Q: The target is a virion structural protein: MTFSVSKYKEKAPQIEAVEFRDMADAGLLANFAKAESFNAHVPNGELTLFLTASRFITLSVSDVLIKNGEEVSVMKGEDFYKQYEPA

The starting binder is a nanobody, numbered sequentially along its chain: QLQLVESGGGLVQAGGSLRLSCTASGSTYAMGWFRQGPGKEREFVASIIIRYGLTYYVDSVKGRFTISRDNAKNTLYLQMNSLKSEDTAVYYCAANESKYQINFLHWGKGTRVTVSS

Modelled complex:
């Protein structure tokens, strides 16, 4: 067996994400997040997803919903696209 | 840093009532109450999303507890009626400053509620 030194790079973490673009997608966003329920605040263009009774997030149109394994989070779209690229 | 100060805890007989207060030092998006009974893990009790007045309760307190808020005083309340011995716990106020925060990040030091039979 020949001794060798090889270069490796750490694997980049991969996440799943979906942009909130239309209130019509509220149910799909809830399913993506595995939310127990949601409330749509149509006049404000906001959507609250209830992951549990005590864990919830509110999204505005153009926000990006992020899932990393079982962890769910949200970012403004402009910040998300500066930080992440398609895999 | 956002500070939360609870008050209103005490000793009360079963069937009685008590109102807890929590004053926040700054802006909040959502607030809630949690409790930790003797030998138990901390559990969710009730929450409110302030902008929408949207409230949620754990099943064991529905119909007995009411969460509310005085926006002018930046103060959260928990009205506890028909108290039972199993409601005995340290009650914690919790808050988020932003709609983007999924978990409550700010916590008070707690106020003790003891329900005697």

A: All structures and changes in binding described here are predictions, not measurements.

Q: What does p.Tyr56Met do to the binder?

A: The design ranks higher than the start and becomes the template, the basis for further replacements. Like the tyrosine, Met56 rests against target Phe50 and Ala53, while binder Ile102 loses touch with target Val72. A flexible side chain may fit the nonpolar patch better.

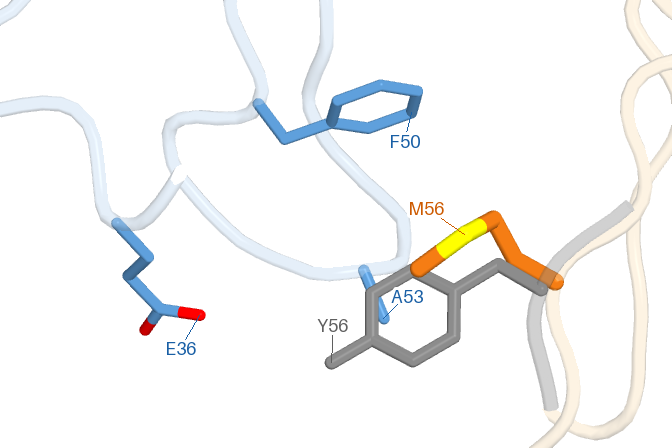
Binder p.Tyr56Met near target Phe50 and Ala53, with the old side chain gray, the new one orange and target residues blue. These views use one predicted model apiece and draw its polar contacts as dashes; the description keeps to bonds found in a majority of the models.

Q: How about p.Tyr29Arg?

A: It ranks lower, so the template keeps Tyr29. The tyrosine hydrogen-bonds to target Thr58, whereas arginine only grazes Thr58 and Phe56. Binder Lys99 gains a salt bridge to target Asp63 but loses its backbone hydrogen bond to Thr58, and binder Ile102 leaves target Leu51 and Arg55. These losses probably outweigh the gains.

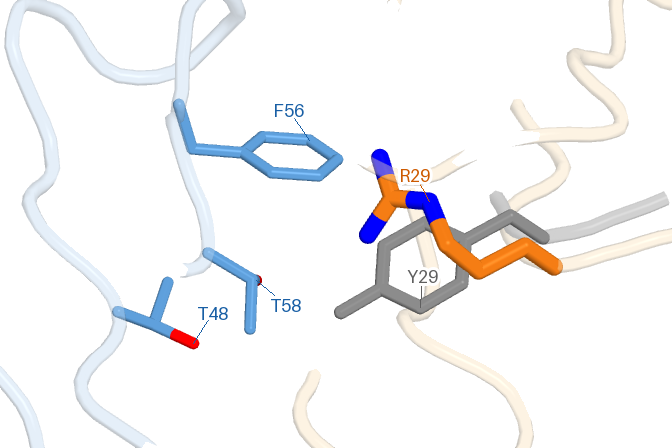
Binder p.Tyr29Arg beside target Thr48, Phe56 and Thr58.

Q: And p.Met56Val with p.Phe104Val?

A: This design scores far below the template and is dropped. Met56 lies against target Phe50 and Ala53, and Phe104 against target Phe56. With both valines, the binder cannot be placed reliably. Valine may be too short to reach these surfaces, though either replacement could be responsible.

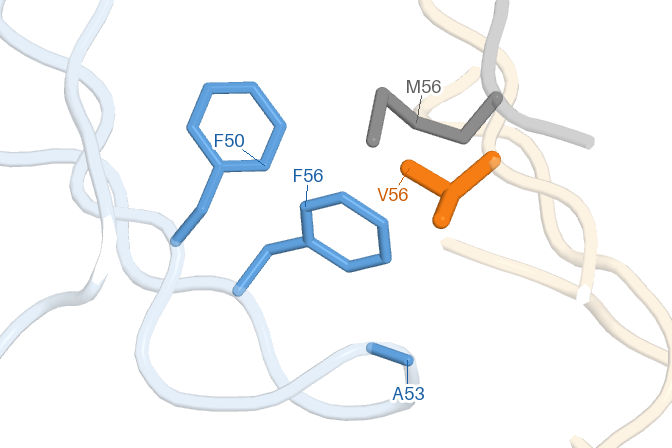
Binder p.Met56Val with target Phe50, Ala53 and Phe56.

Q: What comes of p.Leu54Ile plus p.Tyr100Arg?

A: The pair outperforms the template in silico and is carried forward. Ile54 keeps leucine's contacts with target Asn39 and Phe50. Arg100 still lies along target Asp63, Val74 and Lys76, but turns tyrosine's hydrogen bond with Asp63 into a salt bridge, despite the nearby positive charge of Lys76. Elsewhere, binder Tyr52 gains a hydrogen bond to target Asn44, and binder Asn103 loses one to target Arg55. The charge pair plausibly helps, but its effect is not isolated.

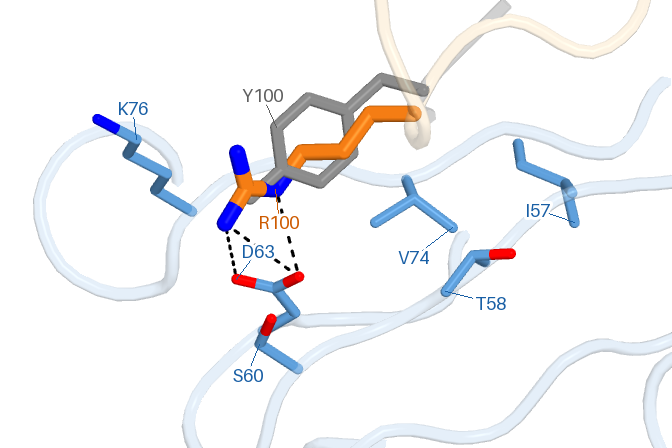
Binder p.Tyr100Arg among target Asp63, Val74 and Lys76.

Q: How does p.Tyr29Trp fare with p.Asn103Asp?

A: By the model, this design is more likely to bind, and it becomes the template. Trp29 stays against target Thr58 without tyrosine's hydrogen bond. Asn103 hardly reaches target Arg55, whereas the negative Asp103 forms a salt bridge with it. The larger ring, the new charge or both could explain the gain.

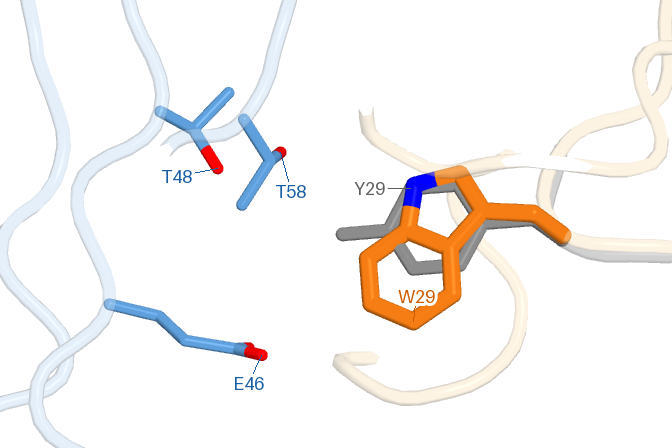
Binder p.Tyr29Trp near target Glu46, Thr48 and Thr58.

Q: What about p.Met56His and p.Phe104His?

A: Together they rank far lower, and neither is kept. His56 holds on to target Phe50 but loses Ala53, while His104 still meets target Phe56. So small a contact change hardly explains the drop; perhaps histidine is too polar for these hydrophobic surfaces.

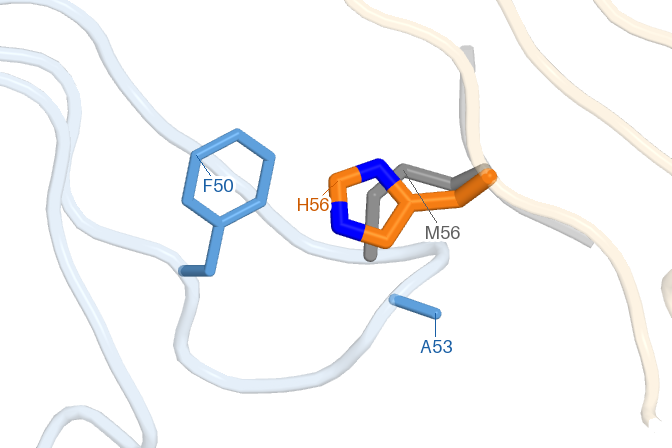
Binder p.Met56His beside target Phe50 and Ala53.

Q: What happens with p.Arg100Asp and p.Asp103Glu?

A: The design underperforms heavily in silico, so the template stands. Glu103 preserves the salt bridge to target Arg55. Asp100, however, gives up target Asp63, Val74 and Lys76 and merely brushes Ile57 and Thr58. Binder Lys99 also switches its salt bridge from target Glu46 to Asp63. A short acid likely suits position 100 poorly, lacking reach and sharing the charge of Asp63.

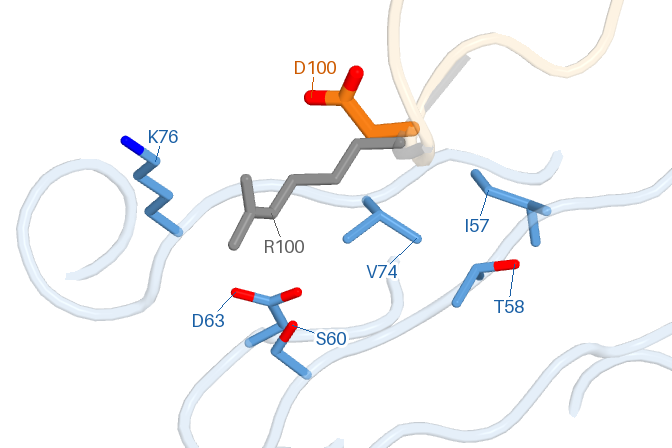
Binder p.Arg100Asp with target Ile57, Thr58, Asp63, Val74 and Lys76.

Q: And p.Tyr52Glu combined with p.Ile102Glu?

A: The model finds it far less likely to bind, and it is set aside. In the template, Tyr52 leans on target His41 and hydrogen-bonds to Asn44 and Glu46, while Ile102 nestles among target Leu51, Arg55 and Ile57. The variant yields no dependable arrangement. Repulsion from Glu46, or burying a charge in a largely nonpolar site, could be the cause.

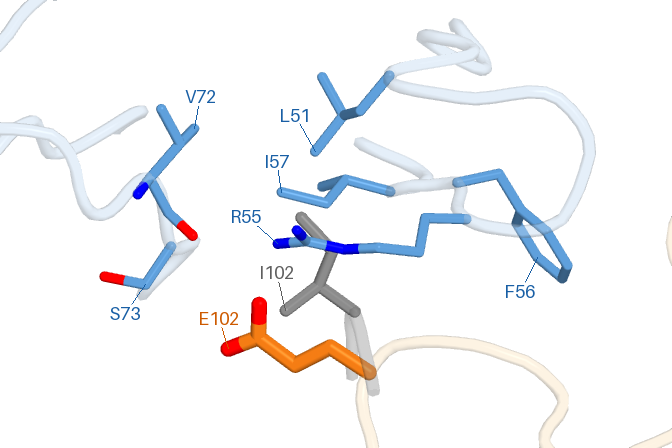
Binder p.Ile102Glu among target Leu51, Arg55, Ile57 and Val72.

Q: Where does p.Tyr52Ala with p.Ile54Met land?

A: It scores far below the template, which stays unchanged. Ala52 retains none of tyrosine's contacts with target His41, Asn44 and Glu46. Met54 still touches target Asn39 and Phe50, and binder Met56 shifts from target Ala53 to Phe56. Losing the tyrosine seems the likelier cause, although the two replacements are not separated.

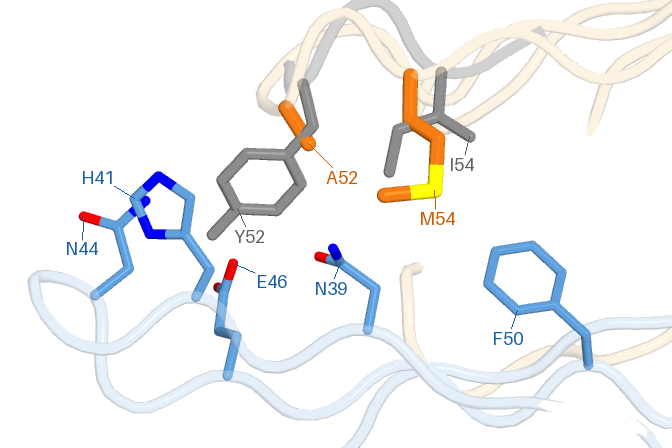
Binder p.Tyr52Ala and p.Ile54Met near target Asn39, His41, Asn44, Glu46 and Phe50.

Q: What do p.Ile102Leu and p.Asp103Ala do?

A: They rank about level with the template and are not adopted. Leu102 keeps target Arg55 and Ile57, trading Leu51 for Phe56. Ala103 loses the Arg55 salt bridge but touches Phe56 and makes a backbone hydrogen bond with it. Binder Trp29 also gains a hydrogen bond to target Thr58, so the new contacts may offset the lost ones.

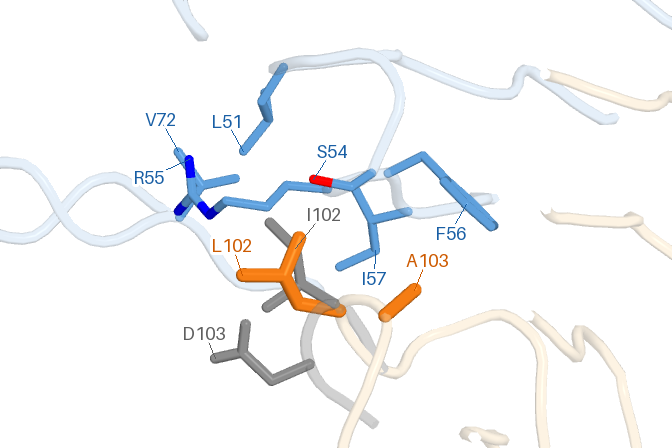
Binder p.Ile102Leu and p.Asp103Ala with target Leu51, Arg55, Phe56 and Ile57.

Q: How about p.Arg51His with p.Arg100Asn?

A: This one underperforms in silico and is discarded. Arg51 only skims target Asn44 and Glu46, and His51 gains a hydrogen bond to Asn44. But the short, neutral Asn100 loses the salt bridge to target Asp63 and the contacts with Val74 and Lys76, which probably costs more.

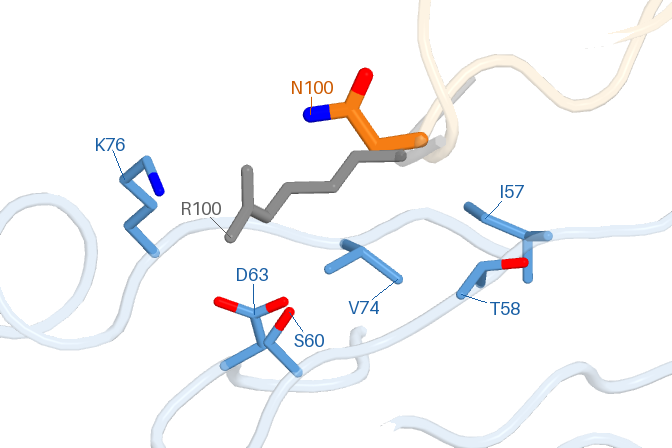
Binder p.Arg100Asn near target Ile57, Thr58, Asp63 and Val74.

Q: And p.Arg51Lys together with p.Asn96Lys?

A: The design scores above the template and takes its place. Lys51 forms a salt bridge with target Glu46, which arginine scarcely reaches. Asn96 has no lasting contact, whereas the longer Lys96 lies against target Phe56 and hydrogen-bonds to the backbone of Ser54 and Phe56. Binder Ile102 gains a backbone hydrogen bond to Phe56 and exchanges target Ile57 for Val72. Either lysine, or both, may contribute.

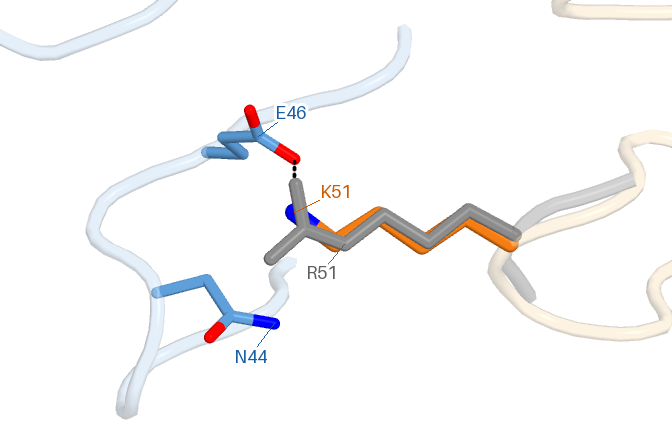
Binder p.Arg51Lys beside target Asn44 and Glu46.

Q: What is the effect of p.Gly53Asp?

A: The ranking is essentially unchanged, and Gly53 stays. Neither residue makes a persistent contact with the target, which may be why the added charge matters little.

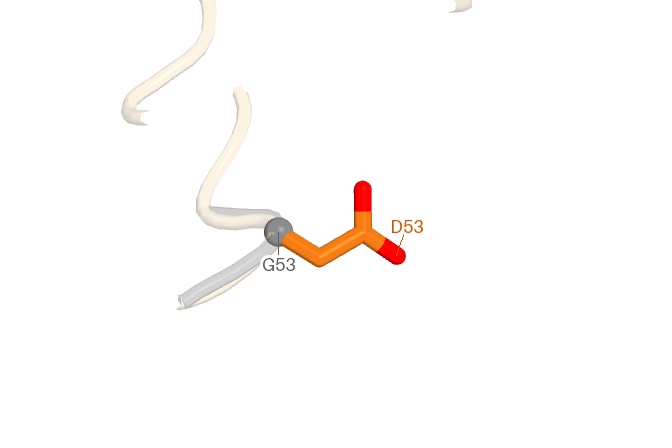
Binder p.Gly53Asp, with no target residue near enough to draw.

Q: How does p.Lys99Tyr do alongside p.Arg100Asp?

A: The design ranks far lower, and the template keeps both basic residues. Tyr99 stays against target Thr58, with the backbone hydrogen bond intact, and adds a hydrogen bond to target Lys76, but loses lysine's salt bridge to target Glu46 and hydrogen bond to Ser60. Asp100 forfeits the salt bridge to target Asp63 and only grazes Ile57 and Val74. Losing positive charge beside these two acids is a likely cause, though each replacement's share is unknown.

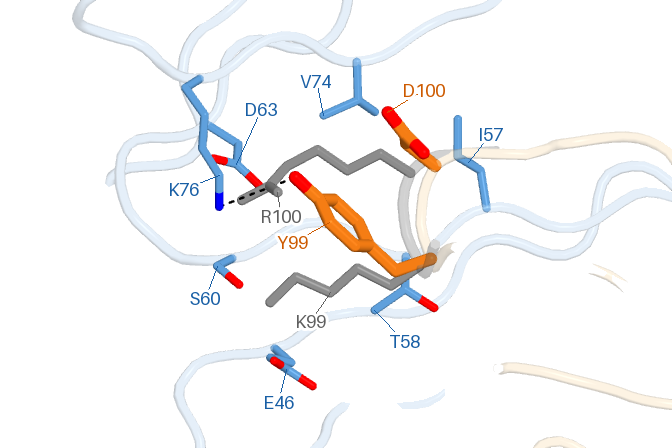
Binder p.Lys99Tyr and p.Arg100Asp with target Glu46, Thr58, Ser60, Asp63, Val74 and Lys76.

Q: What about p.Ser47Ile?

A: By the model, it is about as likely to bind, so the template keeps Ser47. Serine is at the edge of reach of target Ala53 and Phe56, while isoleucine settles against Phe56. Binder Ile102 regains target Ile57 but loses its backbone bond to Phe56, and binder Phe104 leaves target Ser54. The changes appear to cancel.

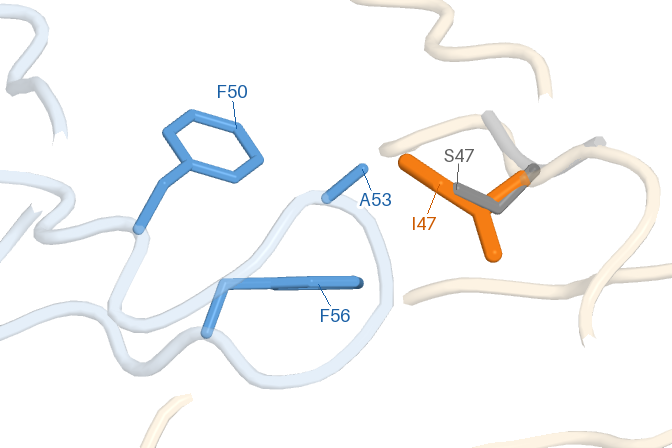
Binder p.Ser47Ile near target Phe50, Ala53 and Phe56.

Q: And p.Ser47Asp with p.Phe104Gly?

A: It scores far below the template and is not kept. Ser47 hardly meets the target, but Phe104 sits against target Ser54 and Phe56. With both replacements, the binder's position is too uncertain to assign contacts. Removing the ring, putting a charge near the nonpolar Phe56, or both may be responsible.

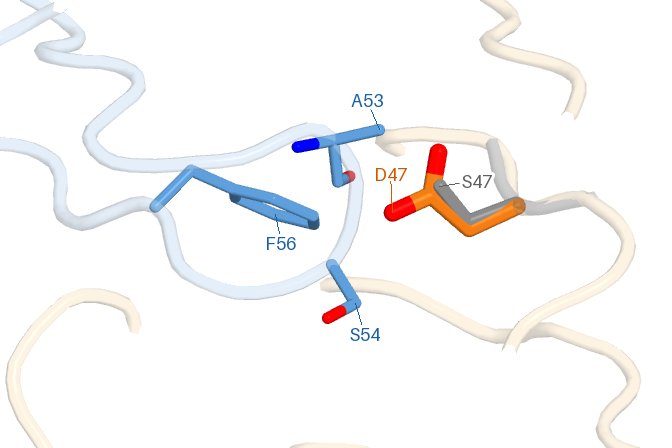
Binder p.Ser47Asp, laid onto the template's pose, with target Ala53, Ser54 and Phe56.

Q: Which design ranks highest overall?

A: The template carrying p.Tyr29Trp, p.Arg51Lys, p.Leu54Ile, p.Tyr56Met, p.Asn96Lys, p.Tyr100Arg and p.Asn103Asp ranks far higher than the start, with a confidently predicted interface. Its sequence is: QLQLVESGGGLVQAGGSLRLSCTASGSTWAMGWFRQGPGKEREFVASIIIKYGITMYVDSVKGRFTISRDNAKNTLYLQMNSLKSEDTAVYYCAAKESKRQIDFLHWGKGTRVTVSS

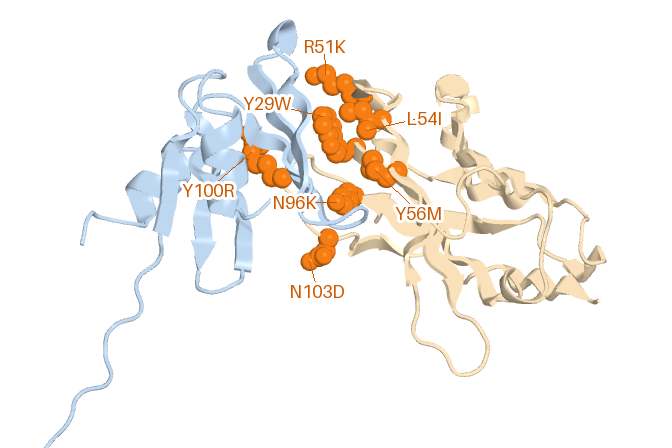
The whole final complex, with the target pale blue, the binder pale orange and side chains that differ from the start as orange spheres.

Q: What does this target want from a binder?

A: The predictions favor a nonpolar core flanked by matched charges. Binder Ile49, Met56 and Phe104 cover the patch formed by target Phe50 and Phe56, while isoleucine or leucine at binder position 102 lies against target Arg55. Binder Tyr52 offers a ring and hydrogen bonds to target His41, Asn44 and Glu46, and an aromatic residue at binder position 29 meets target Thr58.

They also favor long, positive side chains: binder Lys51 and Lys99 for target Glu46, binder Arg100 for target Asp63, and binder Lys96 for the target backbone. Binder Asp103 pairs with target Arg55, though that bridge appears replaceable.

Most replacements come in pairs, so individual roles are inferred. Still, the predictions disfavor small or polar residues at binder positions 56 and 104, short ones at 100, arginine at 29, an acid at 102, and the loss of Tyr52 or Lys99.